Mutating a nanobody against a Bartonella azoreductase

The starting design was a 117-residue nanobody with no reliably predicted position on its target, an FMN-dependent NADH-azoreductase from an unclassified Bartonella. All structures and binding effects described here were computed, not measured.

Target sequence: MRLLHIKVSQDLEGSSSRKASAYLVDKLKALHPDISETIIDLAQNPLPHLDSAMITAIFTKPELRNEAQWELLKKSDELVDQLFNHEILVISSPIYNLGLPSVLKAWFDHVTRAGRTFAFKSDGTKTGLVHNLKAFCVFSTGSIFSAGPFVSDDQFTPYVRVALEYIGIKDLTNFRIEGTQDAKTRDTALAHGLKQIDHFFEV

Starting nanobody: QVQLAESGGGLVQPGGSLRLSCSASGGTLSFFDMGWYRQAPGKQRELVASIAGFFPSITNYADSVKGRFTISRDNVEKRVYLEMNNLKPEDTAVYYCNADIDLDNYWGQGTQVTVSS

Structure prediction before any mutation:
């Protein structure tokens, strides 16, 4: 069983989302000792932004691409292949500015590929092509978005759900570590998030 | 269901010109990558030209026709064109219109182009 672990937080040593996703992976390995983990750390190895040359390569038929276009798409194709070659996806990310950190958005841009991870039908509808992938999203936020007056300000949670569904990943479980900068909750925010993970594994 | 019909083939002398037309019905043409393929007797069908659906400024041509042939599309009239100039005997083939979208692929029945003196 292969697990793909996407790490996003720029705080390599203090991140609540990194700590919580490591805890989740440890729980999964305890249930499935044969898990092989592949780590993509987008904070340490960020992806290039899509530019016009890369967009042209994407929309050129594969049999018509030249060598330079294939080279431009090499990393994107590798990331797509990883989605098809793994059974578990773990996304570990903070919320930045109500939404996705830029390095995580770039990952979504590189894996959202027409004819690879989603496809059009002749009636104009779309279908996702990444089947049988169980996704977990472990995310942290300074504020509390699960309840209260700021629920609608969360543009991370709905984006990740919709973006994963667009490529066919419909089995998504979220684990939330919130209130990490709130004086009343910051000292217990991680522990509260870890309890959500423990509850998911209760028999 | 997409249906394609080619027209504009015929007999022409070397150095002459022809304009092929492909009419499409059924489905949303603007999502399709459109192309022209040709097949000479005893040879495999080969791509001549293509034009992308979502980015119609993206066109591709076989090396043998670059500078002589031009593909274009009219999504309102649901037509695709191949302007063929400076025709050579080597261009003699049956020309096929193709509509390609990720999960669906459609072909016309073909139109004969013959370049002979």

Residues are numbered sequentially along each chain, not by an antibody scheme. Each trial mutated the incumbent, the best nanobody so far, within its binding loops, CDR1, CDR2 and CDR3.

The first trial made Phe31Val in CDR1, where the phenylalanine had no contacts that could be assigned. Predicted engagement of the target intensified, and the variant became the incumbent. The nanobody now had a defined position, with Val31 against target Phe120 and Gly124. A compact hydrophobic side chain probably fitted this surface more easily than a ring.

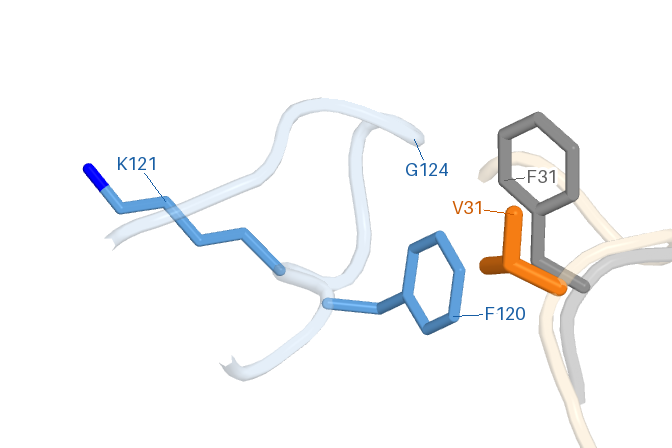
Phe31Val beside target Phe120, Lys121 and Gly124, with the old side chain gray, the new one orange and target residues blue. Each close-up shows one of several predicted models, with close polar atoms joined by dashes; the text follows the consensus of the predictions, so the two can differ.

Ile101Lys changed a CDR3 residue that rested on target Phe120 and Lys121. The computed verdict was a large loss, and the nanobody could no longer be placed reliably. Lysine may have given up hydrophobic contact while bringing a positive charge close to the target's own lysine.

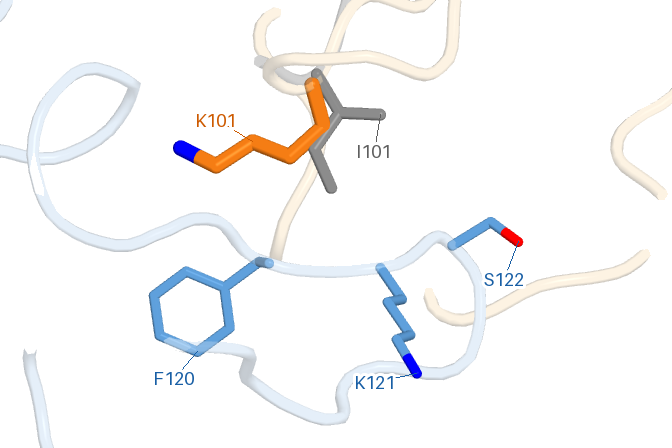
Ile101Lys with target Phe120, Lys121 and Ser122.

Ile101Tyr put an aromatic ring in place of the same isoleucine, beside target Phe120 and Lys121. Against the incumbent, predicted binding was far weaker. No dependable arrangement emerged, suggesting that the ring was a poor match for the space isoleucine had filled.

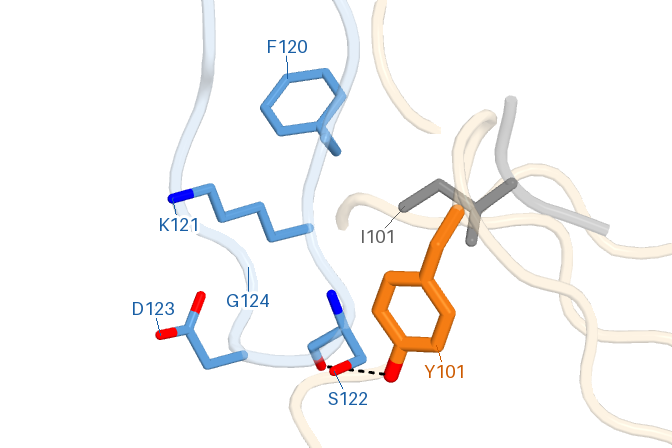
Ile101Tyr with the target stretch from Phe120 to Gly124.

Thr28Gln altered a CDR1 residue that hydrogen-bonded to the backbone of target Ser122 and Asp123 and touched Gly124. Modelled engagement persisted essentially unchanged, so threonine stayed. Glutamine lost the bond to target Asp123 but kept the other contacts. The bond to Ser122 joined two backbones, which may explain why the side chain mattered little.

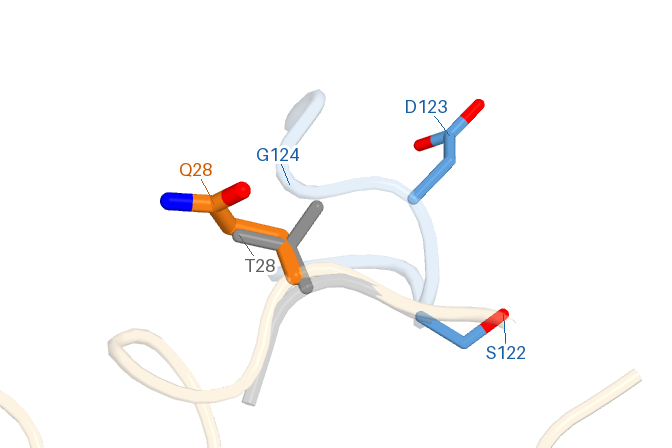
Thr28Gln with target Ser122, Asp123 and Gly124.

Ile58Phe enlarged a CDR2 residue lying against Thr56 in a target helix. The prediction came back as a loss. The complex had no well-defined geometry, perhaps because the rigid ring could not settle against the helix as isoleucine had.

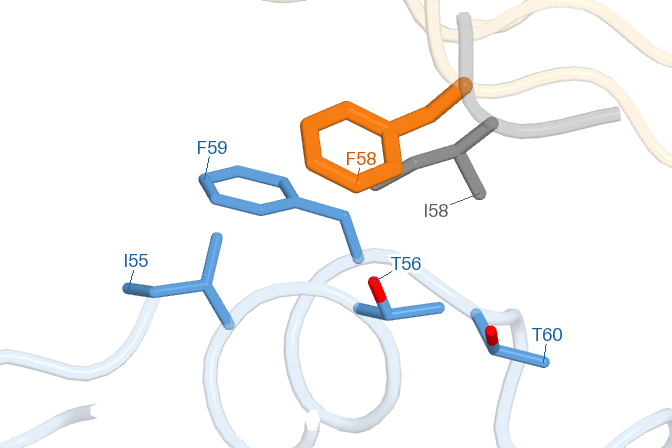
Ile58Phe with target Ile55, Thr56, Phe59 and Thr60.

Phe54Tyr added a hydroxyl to a CDR2 ring that touched target Phe120. Variant and incumbent were about equivalent in predicted binding, and phenylalanine stayed. Tyrosine leaned on target Phe59 instead, apparently trading one aromatic contact for another of similar worth.

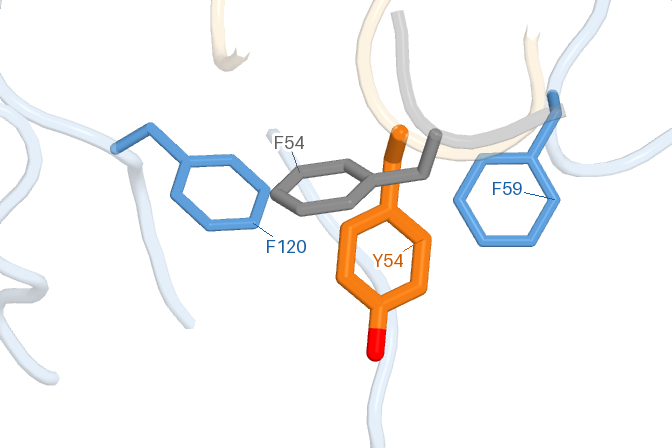
Phe54Tyr with target Phe59 and Phe120.

Val31Trp/Ile101Ser changed two neighbors of target Phe120, the valine also touching target Gly124 and the isoleucine Lys121. Predicted engagement waned, and the nanobody lost its defined position. Tryptophan may have crowded the site, or serine may have left it underfilled, but the trial could not separate these effects.

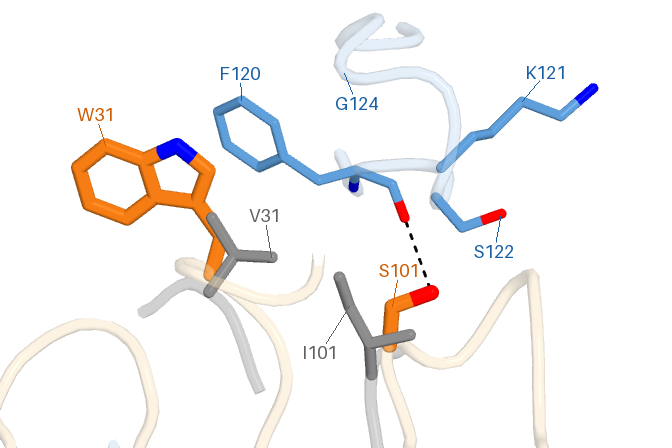
Val31Trp/Ile101Ser with target Phe120, Lys121, Ser122 and Gly124.

Ser50Gln lengthened a CDR2 residue that only grazed target Leu64. The computed verdict was a gain, and the mutation was carried forward. Glutamine hydrogen-bonded to the backbone of target Phe59 and Lys61 and lay against Thr60 and Lys61. Its amide probably reached backbone groups too distant for serine. In the nanobody framework, Leu47 gained contact with target Lys61 and Asn60 with target Thr60, although the binder's Thr28 and Val31 lost some contacts.

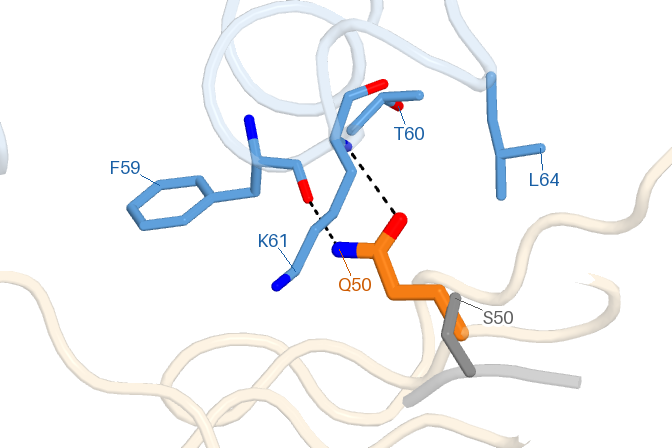
Ser50Gln with target Phe59, Thr60, Lys61 and Leu64.

Ile101Ser was then tried alone, shortening the side chain that still met target Phe120 and Lys121. Compared with the new incumbent, it was predicted to bind far more weakly. No reliable placement remained, so in this background the isoleucine's hydrophobic contact seemed important for anchoring CDR3.

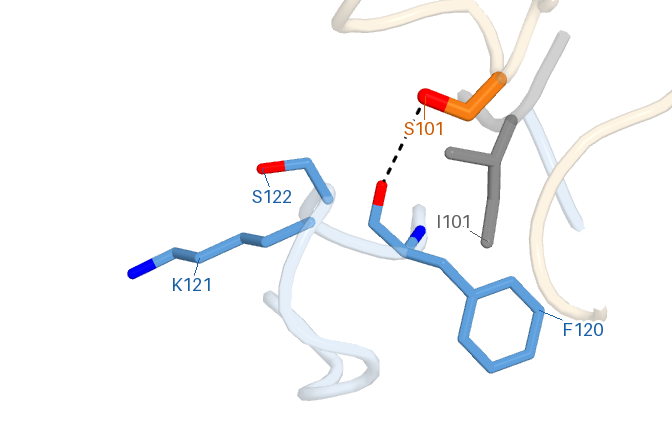
Ile101Ser with target Phe120, Lys121 and Ser122.

Asp102Gly removed a CDR3 side chain from a residue that hydrogen-bonded to the backbone of target Gly115 and Phe120 and touched Gly115 and Ala119. Modelled engagement weakened. Glycine merely brushed target Gly115, and binder Asp104 lost its hydrogen bonds to target Ser122. A new backbone bond between binder Ile101 and target Phe120 apparently did not compensate.

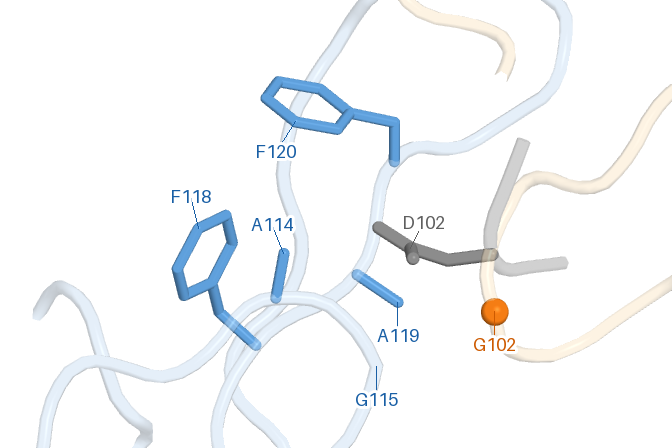
Asp102Gly with target Gly115, Ala119 and Phe120.

Asp33Tyr replaced a CDR1 acid that sat against target Lys61. The predicted result was a large loss. Tyrosine touched both Phe59 and Lys61 of the target, and CDR1 regained other contacts, but binder Asp104 let go of target Ser122. Removing a negative charge beside the lysine may have cost more than the added contacts returned.

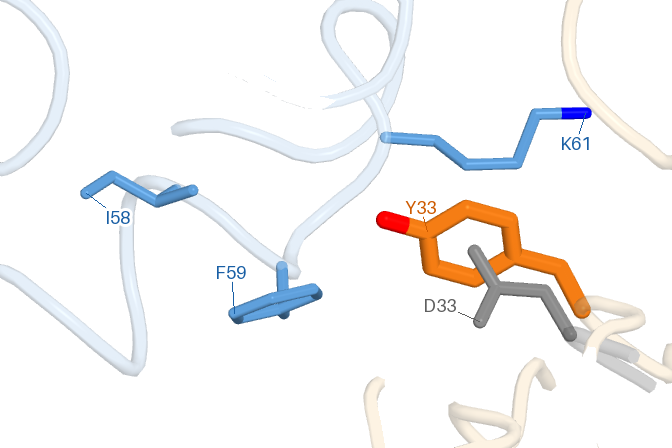
Asp33Tyr with target Ile58, Phe59 and Lys61.

Phe32Leu/Asp100Asn/Ile101Phe/Asp104Tyr changed CDR1 and CDR3 together. The binder's Phe32 had touched target Ser122, its Asp100 had formed a salt bridge with target Lys61, its Ile101 had met target Phe120 and Lys121, and its Asp104 had hydrogen-bonded to target Ser122. Relative to the incumbent, computed binding was far weaker, with no trustworthy arrangement of the complex. Neutralizing the salt bridge was one plausible cause, but no single mutation could be blamed.

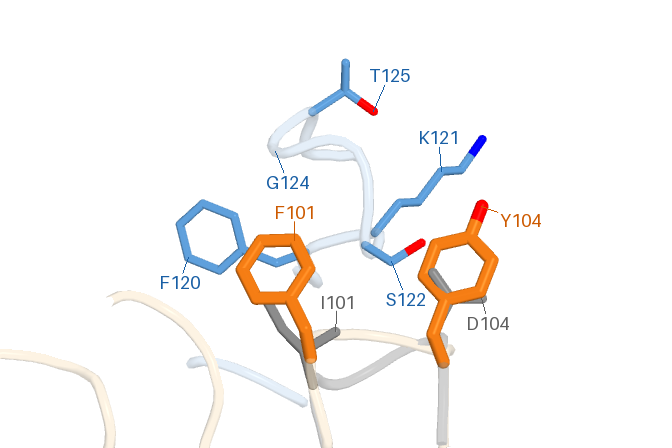
Ile101Phe and Asp104Tyr, overlaid on the incumbent's bound position, with target Phe120, Lys121 and Ser122.

Phe55Trp enlarged a CDR2 ring resting on target Ile55 and Phe59. Predicted engagement held about level, and the incumbent stayed. Tryptophan met the same two residues, so its extra surface seemed to find nothing more on this helix.

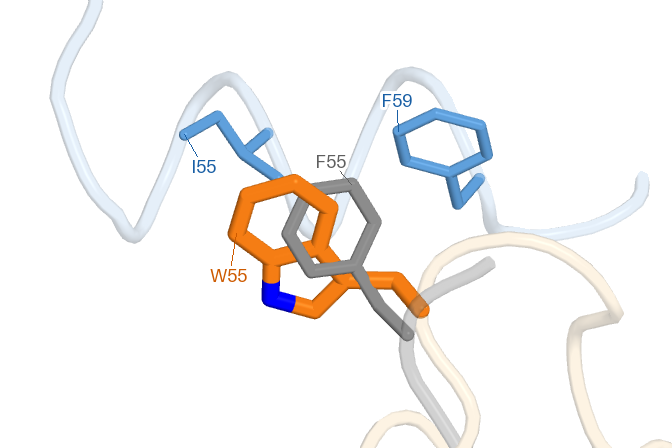
Phe55Trp with target Ile55 and Phe59.

Asp102Val/Tyr106His changed two hydrogen-bonding residues of CDR3, the aspartate linked to the backbone of target Gly115 and Phe120 and the tyrosine to target Ser122. The computed verdict was a large loss. Valine still touched target Gly115 and Ala119 but lacked the hydrogen bonds, histidine found no lasting partner, and binder Asp104 lost some contact with target Ser122. The combined loss of polar contacts was the likely reason.

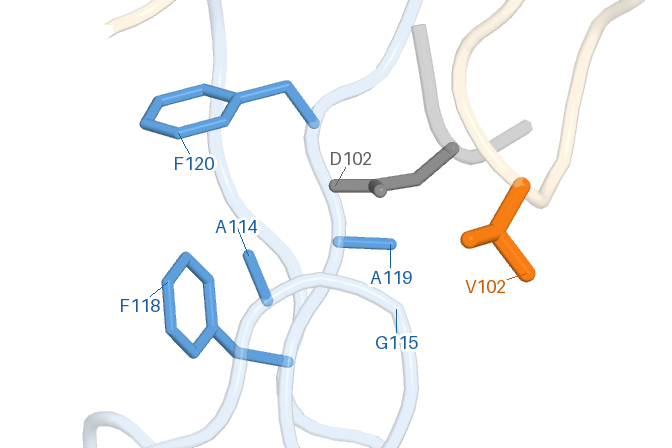
Asp102Val with target Gly115, Ala119 and Phe120.

Thr28Val/Phe55Ser/Ile101Ser/Asp102Gly spanned all three loops. By then the threonine only skimmed target Ser122, while the phenylalanine lay on target Ile55 and Phe59, the isoleucine met target Phe120 and Lys121, and the aspartate bonded to the backbone of target Gly115 and Phe120. Against the incumbent, predicted binding was stronger, and all four mutations were kept.

Binder Val28 made a backbone-to-backbone bond with target Ser122 and touched Asp123 and Gly124, while binder Ser55 stayed against target Phe59. Binder Ser101 lay on target Phe120 and hydrogen-bonded to its backbone, and binder Gly102 just reached target Ala119. Ile101Ser and Asp102Gly had each been unfavorable alone, so context mattered. Glycine's flexibility may have let the serine approach the target strand, although the other two mutations could also have contributed.

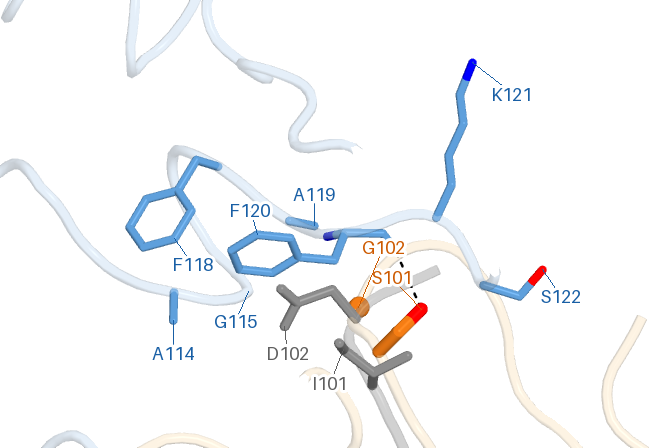
Ile101Ser and Asp102Gly with target Gly115, Ala119, Phe120 and Lys121.

Phe54Gly/Pro56Ile removed a CDR2 ring that touched target Phe120 and replaced a proline with no consistent target partner. Predicted engagement intensified, and the pair was kept. Gly54 made no lasting contact, but Ile56 settled on target Phe59. Binder Phe32 gained target Phe120 and Lys121, while some contacts went, including a backbone bond from binder Leu103 to target Phe120. Adding glycine and removing proline may have let the loop reshape, though neither mutation was tested alone.

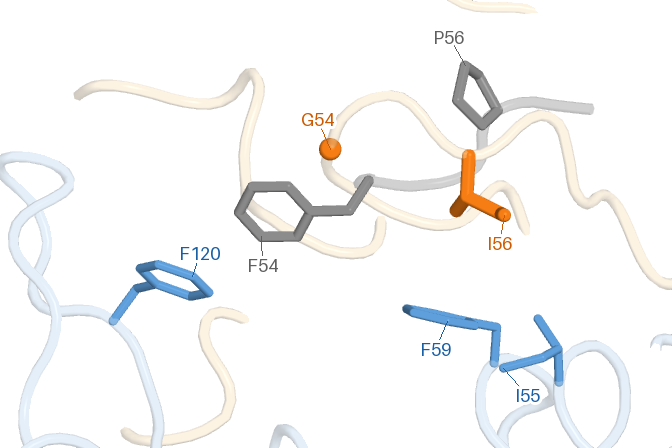
Phe54Gly/Pro56Ile with target Ile55, Phe59 and Phe120.

That variant was the best design overall, carrying Thr28Val/Phe31Val/Ser50Gln/Phe54Gly/Phe55Ser/Pro56Ile/Ile101Ser/Asp102Gly. It was predicted to bind far better than the start, through a confidently modelled interface.

Final nanobody: QVQLAESGGGLVQPGGSLRLSCSASGGVLSVFDMGWYRQAPGKQRELVAQIAGGSISITNYADSVKGRFTISRDNVEKRVYLEMNNLKPEDTAVYYCNADSGLDNYWGQGTQVTVSS

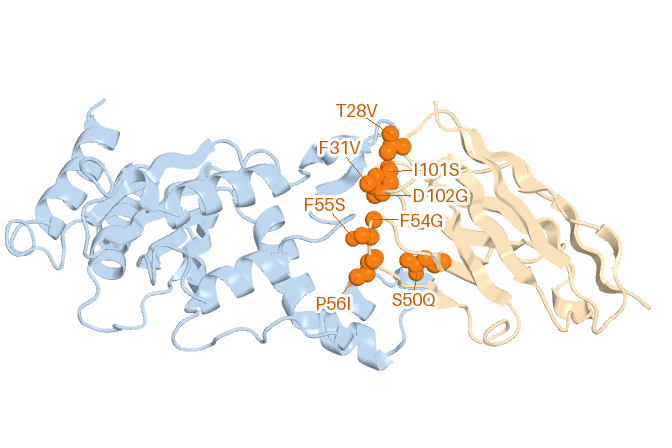
The whole final complex, with the target pale blue, the nanobody pale orange and side chains that differ from the start as orange spheres.

The predictions favored a binder that held two patches of this target. Along target Phe120 to Gly124, they favored a compact hydrophobic residue at binder position 31, supported in the final model by the binder's Phe32 and Leu103 and by backbone hydrogen bonds from positions 28 and 101. Positions 101 and 102 worked as isoleucine and aspartate, or as serine and glycine alongside Val28 and Ser55, but every change to either alone was disfavored.

Along target Thr56 to Leu64, they favored glutamine at binder position 50 to reach the backbone, and isoleucines at 56 and 58 around target Phe59, with small residues acceptable at 54 and 55 in the combinations tried. Binder Asp100 supplied the charge opposite target Lys61, while framework Tyr37, Leu47 and Asn60 extended the contact. The predictions argued against aromatic rings at binder positions 31, 33, 58 and 101, a positive charge at 101, and giving up CDR3's polar contacts without enough to replace them.